Researcher: The target is a MafI family immunity protein from Streptococcus, possibly a single domain of it, and the binder is a nanobody of 122 residues.

Target sequence: MILQCEALISEVVLEYKVSIPPADYNTINNYLAHGEWGLAFELLCTVLEQDEIRITSVNYEKLVKLGTYFEYDSILWDGIQIVYSK

Starting design: QVQLQESGGGLVQAGGSLRLSCAASGTFSSIRIMGWYRQAPGKERELVASIYRNGMTEYADSVKGRFTISRDNAKNTVYLQMNSLKPEDTAVYYCAVDDLSGEKGHYQEVYWGQGTQVTVSS

Backbone model:
Amino acid sequence: MILQCEALISEVVLEYKVSIPPADYNTINNYLAHGEWGLAFELLCTVLEQDEIRITSVNYEKLVKLGTYFEYDSILWDGIQIVYSK
Amino acid sequence: QVQLQESGGGLVQAGGSLRLSCAASGTFSSIRIMGWYRQAPGKERELVASIYRNGMTEYADSVKGRFTISRDNAKNTVYLQMNSLKPEDTAVYYCAVDDLSGEKGHYQEVYWGQGTQVTVSS
């Protein structure tokens, strides 16, 4: 499989679980459990931006790959704040 | 459904170049990613390069600066230009395509070519 959509979304969601509101975390995981990868991705991006959750460049690249794959408009993720990581 | 026809492999001396082609035909919904993987004897299959429908690319670190992936969406064909070839590039190269049907990712299917041998002699 060239792109592992569910795995990439789950990796980001899990890494930022502490910062994601519990209701949103549960909803994202419910979308994943039902194969709604696009909806899970949309909500994840929305939450990361709305709640100003800063993410690493590595995790941002995962979002870029997912958004490009689903062919969403880049505005969905281009406002997410990136923390510079070493 | 999707048939992949690979071409362009062969034997070449170190420092040389080859161009691989892979044409997709048959029944598909939306080929979102096309790419090349390779497998050397005794090693696992590894990504060489991939290209998204909008032109975004990804390369293995070992081939960056030497290989260039491109695609022609009208022909559903992906190309791999391999320059400055090294003996370490010797492998069977497999074309792969990722076809996505259903809105927002409900059905993903990956198709593989039969592989083409690339041999780089020192």

How does the nanobody sit?

Modeller: All structures and outcomes here are computed predictions, with no experimental check. Numbering runs sequentially along each chain, not by an antibody scheme.

The nanobody covers the target's N-terminus, its stretch from E36 to E42 and the helix bearing K65, T68 and Y69. In CDR1, R32 forms a salt bridge with target E71, and I33 touches target I2 and Y69. In CDR2, Y52 and M56 lie along the helix, while R53 and E58 pair with target E71 and K65. From CDR3, D98 and Q108 hydrogen-bond to target Y69, and K104 and H106 reach the region around target E36.

Researcher: What does the substitution D98->K do? In CDR3, the aspartate touches target I2 and Y69 and hydrogen-bonds to that tyrosine.

Modeller: It is predicted to destabilize the complex severely. No reliable binding arrangement emerges, so there are no new contacts to read. Lysine is longer, reverses the charge and cannot accept a hydrogen bond, any of which could matter.

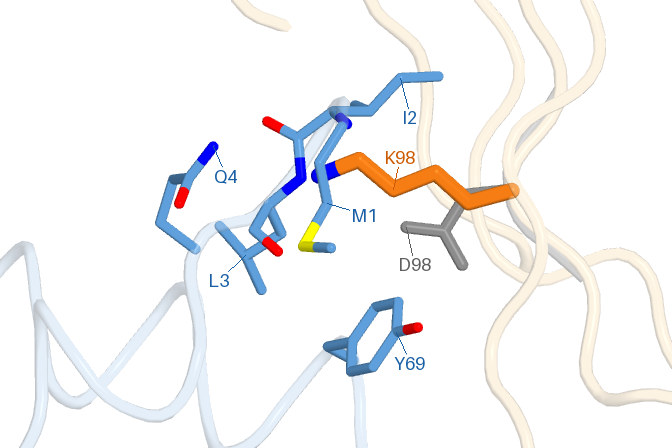
D98->K overlaid on the parent's pose near target I2 and Y69, with the old side chain gray, the new one orange and target residues blue. Dashes in these pictures mark polar contacts in a single prediction; some don't hold up in repeat predictions, and the text doesn't count them.

Researcher: Further along CDR3, H106 rests against target E36 and hydrogen-bonds to it. What about H106->P?

Modeller: Predicted affinity is higher, and this candidate becomes the parent sequence, the design that further substitutions build on. Proline gives up E36 and lies against target G35 and W37. Binder M56 also gains target V64, and binder K104 gains target F70. The shift toward the tryptophan may be what helps.

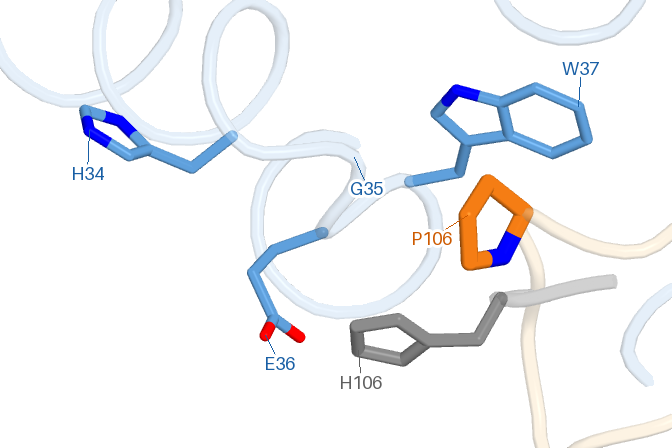
H106->P beside target G35, E36 and W37.

Researcher: Y52 in CDR2 lies across target K65, T68 and Y69. How does Y52->K fare?

Modeller: Predicted affinity is far lower, and the nanobody cannot be placed with confidence. A broad aromatic ring probably suits this helix face, whereas lysine covers less of it and would bring a positive charge near target K65.

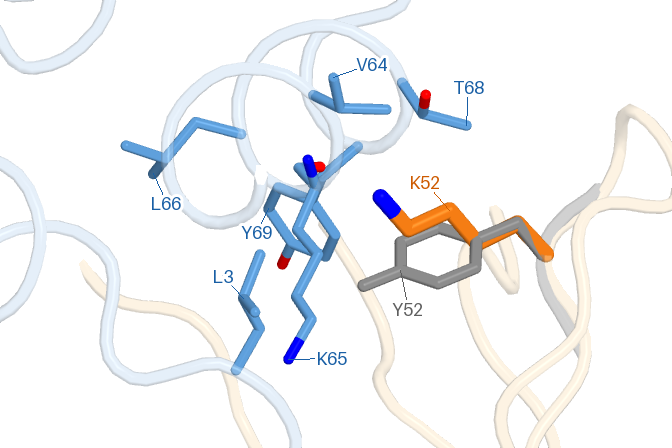
Y52->K overlaid on the parent's pose, with target K65, T68 and Y69.

Researcher: And L100->P, where the CDR3 leucine leans on target Y69?

Modeller: That is predicted to destabilize the complex. Proline still touches Y69, but binder D98 loses target I2 and binder R32 no longer lies snugly against target E71, despite new contacts from binder K104 and Q108. Proline's constrained backbone may reshape the loop at its neighbors' expense.

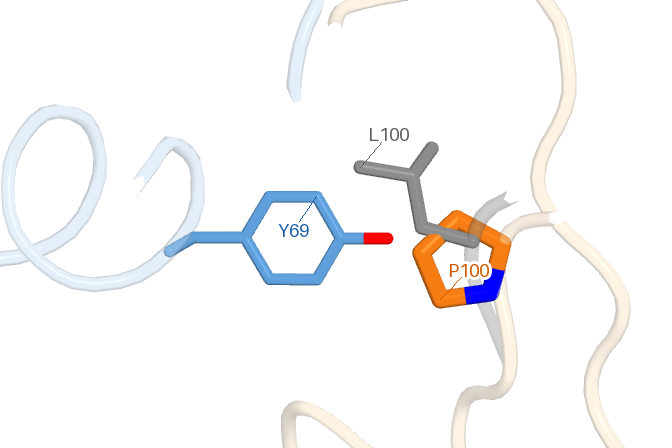
L100->P next to target Y69.

Researcher: In the parent sequence, K104 of CDR3 makes a backbone hydrogen bond with target G38 and touches G38, F70 and Y72. What happens with K104->I?

Modeller: The candidate has lower predicted affinity. Isoleucine trades those contacts for target L39, and binder A96, P106 and Q108 lose target I2, G35 and M1, respectively. A branched, purely hydrophobic side chain may be a poor stand-in for a flexible one with a polar tip.

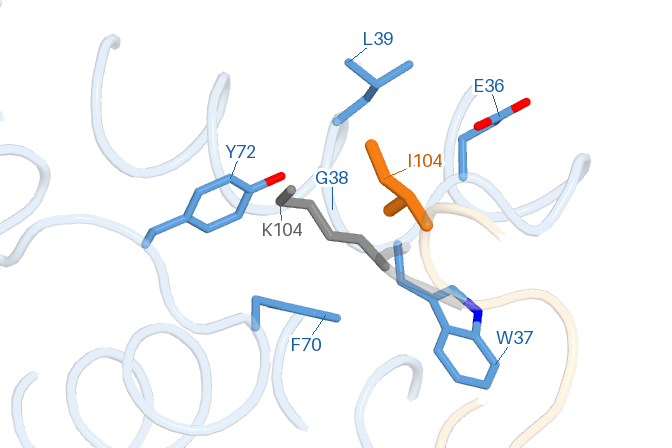
K104->I among target G38, L39, F70 and Y72.

Researcher: Binder P106 sits against target G35 and W37. What does P106->N give?

Modeller: Predicted affinity is essentially unchanged, so proline stays. Asparagine keeps both contacts and hydrogen-bonds to the G35 backbone, while binder K104 moves from target G38 and F70 to H34 and E36. Proline's rigid ring does not appear to be required.

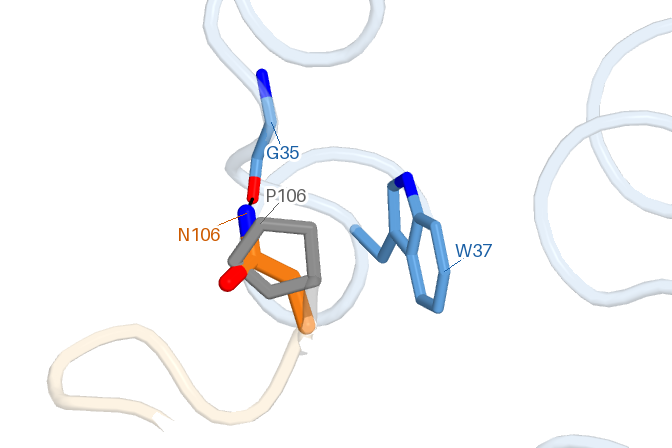
P106->N with target G35 and W37.

Researcher: In CDR2, M56 touches target V64, K65 and T68. How about M56->Y?

Modeller: The substitution is predicted to destabilize the complex. Tyrosine retains V64 and T68 but loses K65. Flexible methionine probably follows the helix surface more closely than a stiff ring can.

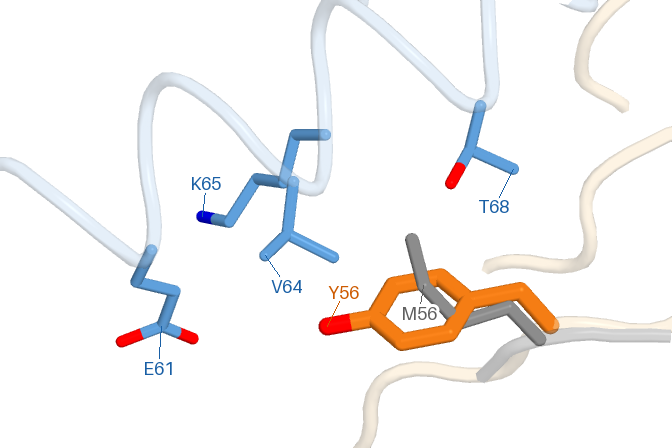
M56->Y facing target V64, K65 and T68.

Researcher: What about K104->L, replacing the lysine that meets target G38, F70 and Y72?

Modeller: Predicted affinity is lower. Leucine preserves the backbone bond to G38 and the contact with Y72, but loses F70, and binder M56 and Q108 come away from target V64 and M1. The backbone bond alone seems insufficient, and both leucine and isoleucine lack lysine's reach and polar end.

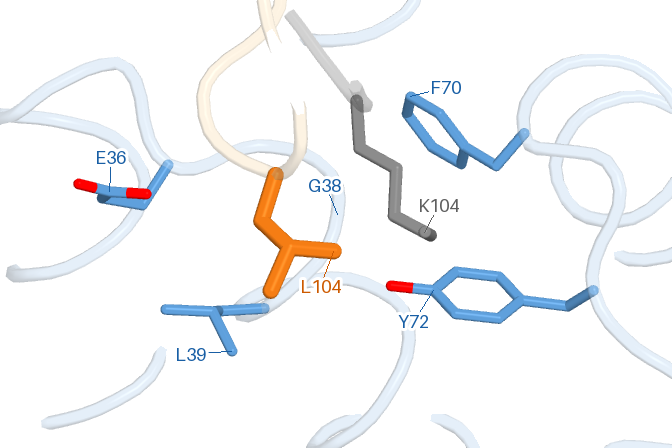
K104->L near target G38, F70 and Y72.

Researcher: L100->G removes the binder side chain that leans on target Y69. What follows?

Modeller: This is predicted to destabilize the complex. Glycine hardly reaches Y69, and binder R32 loosens against target E71, as it does with proline. Leucine likely supplies hydrophobic cover for the tyrosine and helps hold the nearby loops in place.

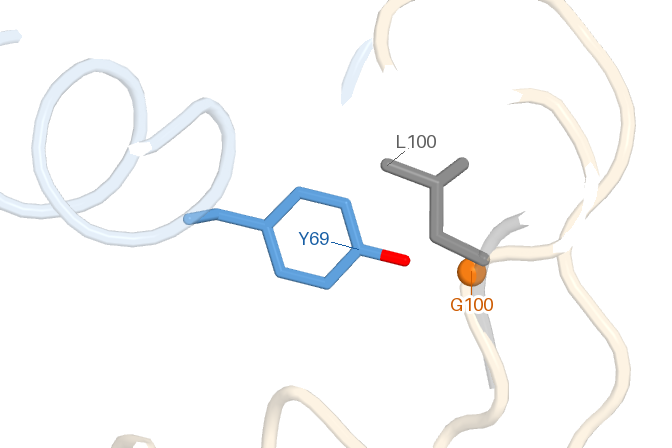
L100->G beside target Y69.

Researcher: How does D98->I do, in place of the aspartate that touches target I2 and hydrogen-bonds to Y69?

Modeller: The predicted loss of affinity is large, with no trustworthy placement of the binder. Isoleucine might seem a natural partner for target I2, but it cannot hydrogen-bond to the tyrosine. Since it is neutral, lysine's positive charge is unlikely to be the whole problem at this position.

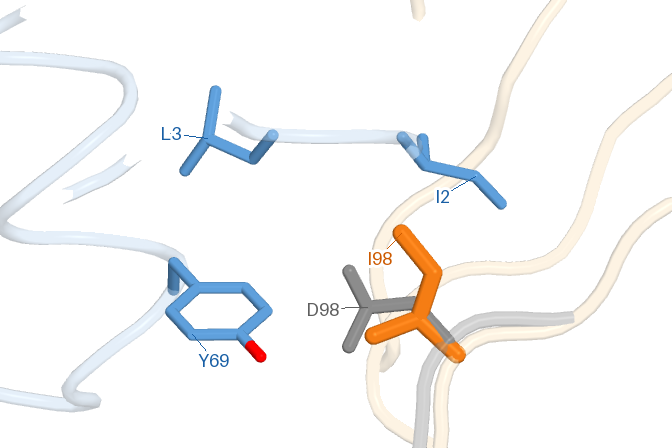
D98->I overlaid on the parent's pose, with target I2, L3 and Y69.

Researcher: G105 in CDR3 only grazes target G35 and W37. What does G105->V do?

Modeller: It is predicted to stabilize the complex, and the parent sequence now carries both V105 and P106. Valine settles against target G35. Binder K104 leaves target G38 and F70 for a salt bridge with E36, and binder Q108 adds close contact with target Y69. Valine may fill unused space and restrain the loop. The salt bridge is unlikely to explain the gain alone, since it also appears with P106->N.

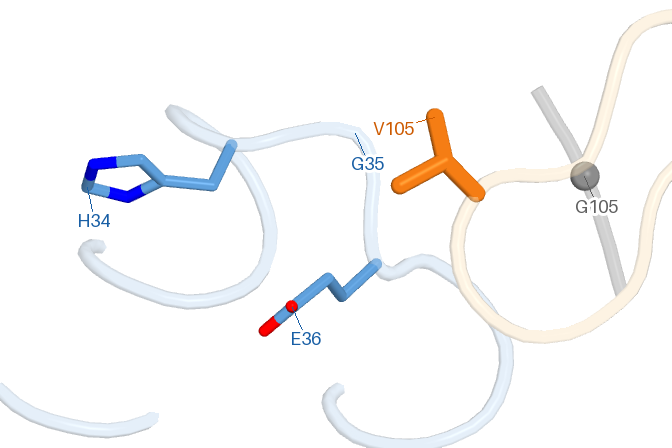
G105->V, with the earlier binder overlaid on the new pose, near target H34, G35 and E36.

Researcher: In this parent sequence, binder D98 still touches target I2 and hydrogen-bonds to Y69. What about D98->S?

Modeller: Predicted affinity is much lower, and the binding arrangement is uncertain. Serine can hydrogen-bond, but it is shorter and uncharged, so polarity alone appears not to be enough.

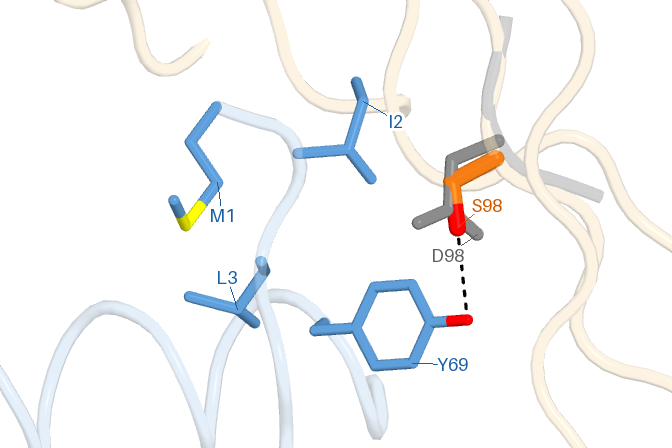
D98->S near target I2, L3 and Y69.

Researcher: Binder P106 now touches just target W37. How does P106->S compare?

Modeller: It leaves predicted affinity about level, and proline is retained. Serine keeps W37 and makes a backbone hydrogen bond with target G35, which proline, lacking an amide hydrogen, cannot donate. The salt bridges from binder R32 and K104 disappear while binder L100 and K104 gain target F70 and L39, so the changes may cancel.

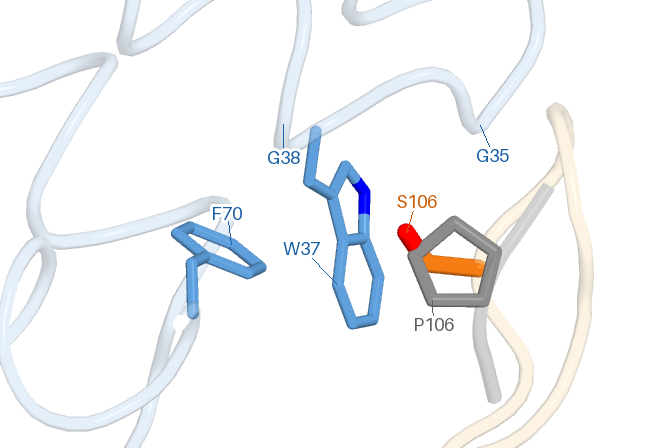
P106->S beside target G35 and W37.

Researcher: And P106->R, at that same contact with target W37?

Modeller: Stability is predicted to be about the same, so the parent sequence stands. Arginine also touches W37 and bonds to G35 through its backbone. Proline, asparagine, serine and arginine differ widely, yet all reach W37, whereas histidine engages E36. That suggests placement matters more here than size or charge.

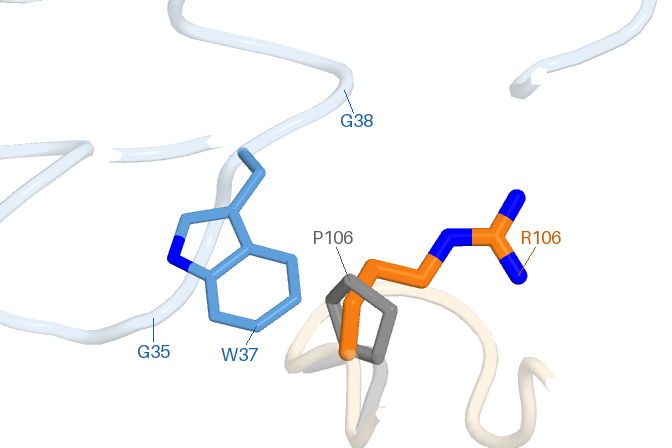
P106->R with target G35, W37 and G38.

Researcher: What does D98->G do to the binder's contact with target I2 and Y69?

Modeller: It is predicted to destabilize the complex heavily, leaving no dependable pose to inspect. Glycine has no side chain to crowd the site, so the shared cause across these replacements is more likely loss of the carboxylate, which may both bond to Y69 and organize CDR3.

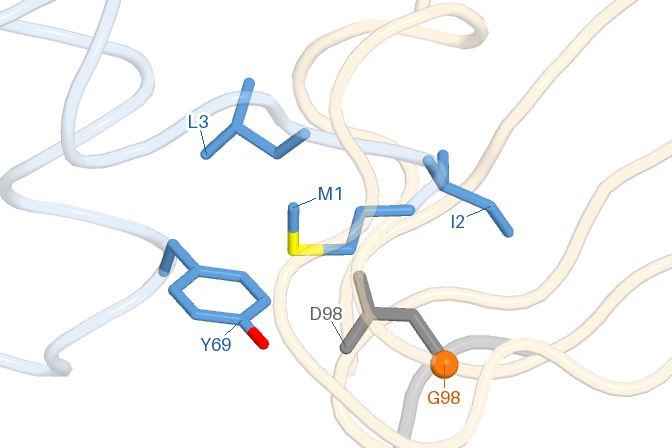
D98->G overlaid on the parent's pose, near target I2, L3 and Y69.

Researcher: N54 in CDR2 just brushes target T68. What is the result of N54->F?

Modeller: Lower affinity is predicted. Phenylalanine reaches target E71, and binder Y52 loses target K65. A hydrophobic ring is probably a poor neighbor for a glutamate that pairs with binder arginines, and it may nudge CDR2 along the helix.

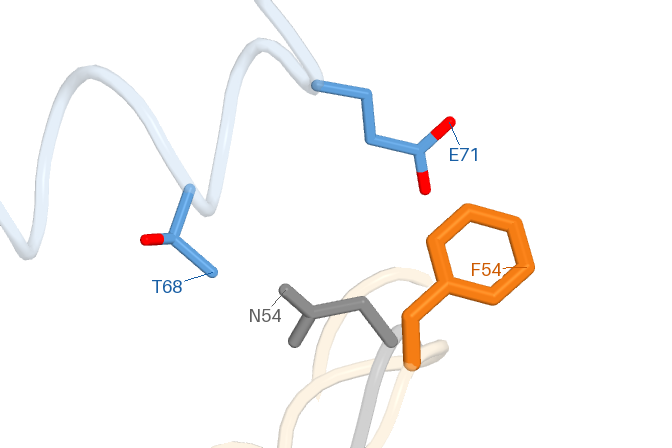
N54->F with target T68 and E71.

Researcher: Binder K104 now lies against target E36 and forms a salt bridge with it. What about K104->Q?

Modeller: There is no appreciable change in predicted affinity, and lysine stays. Glutamine keeps the contact and hydrogen-bonds to E36. A long polar side chain seems sufficient without the charge, though the hydrophobic replacements belong to an earlier parent sequence with a different loop arrangement.

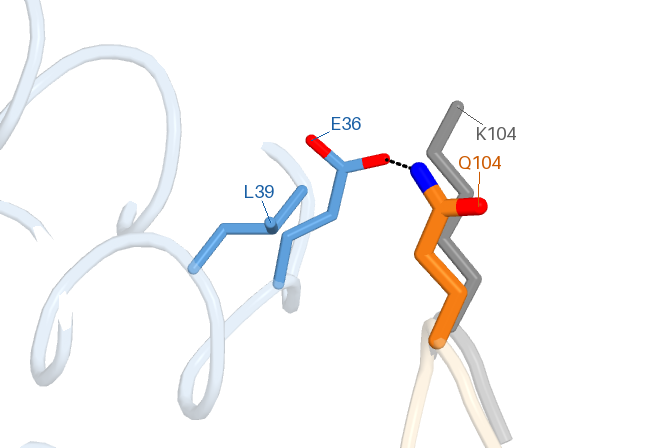
K104->Q near target E36 and L39.

Researcher: How does L100->F fare, replacing the binder leucine against target Y69?

Modeller: The candidate is predicted to destabilize the complex. Phenylalanine touches target W37 and F70 as well as Y69, but binder K104 loses target E36 and binder V105 loses target G35. The ring probably makes room by displacing the loop tip, so extra aromatic contact brings no net benefit.

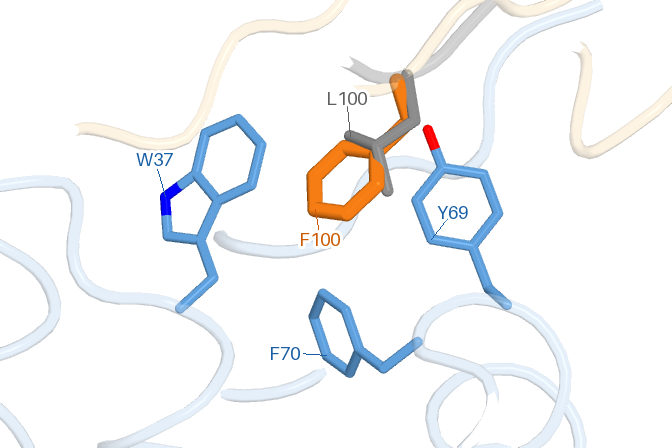
L100->F among target W37, Y69 and F70.

Researcher: Which design comes out best overall?

Modeller: The one carrying H106->P and G105->V. Its predicted affinity is higher than the starting design's, and confidence in its interface is moderate.

Final design: QVQLQESGGGLVQAGGSLRLSCAASGTFSSIRIMGWYRQAPGKERELVASIYRNGMTEYADSVKGRFTISRDNAKNTVYLQMNSLKPEDTAVYYCAVDDLSGEKVPYQEVYWGQGTQVTVSS

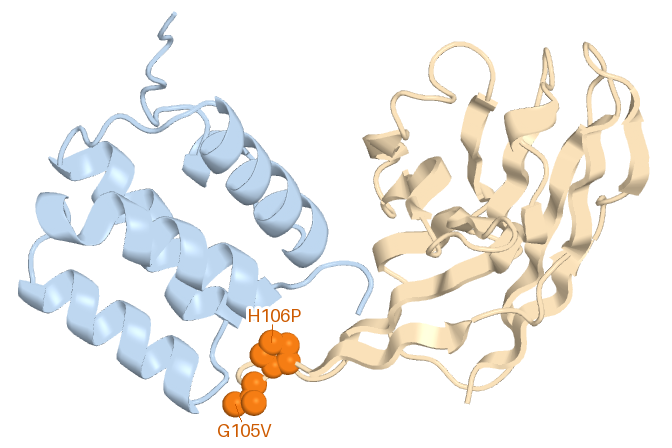
The whole final complex, with the target pale blue, the binder pale orange and the side chains at G105->V and H106->P as orange spheres.

Researcher: What does this target want from a binder?

Modeller: The predictions favor a binder built around target Y69, with aspartate at 98 to hydrogen-bond to it, the aromatic Y52 across the helix and a medium-sized leucine at 100. Flexible M56 suits target K65 and T68. Binder R32, R53 and E58 supply salt bridges, while I33, Q108 and V110 cover the target's N-terminus, although no candidate varies those positions.

At the CDR3 tip, the predictions favor a long polar residue at 104, valine over glycine at 105, and a residue at 106 that lies against target W37, where proline, asparagine, serine and arginine serve about equally. They argue most strongly against replacing D98 or putting lysine at 52. They also disfavor aromatic rings at 54, 56 and 100, proline or glycine at 100, and branched hydrophobic side chains at 104.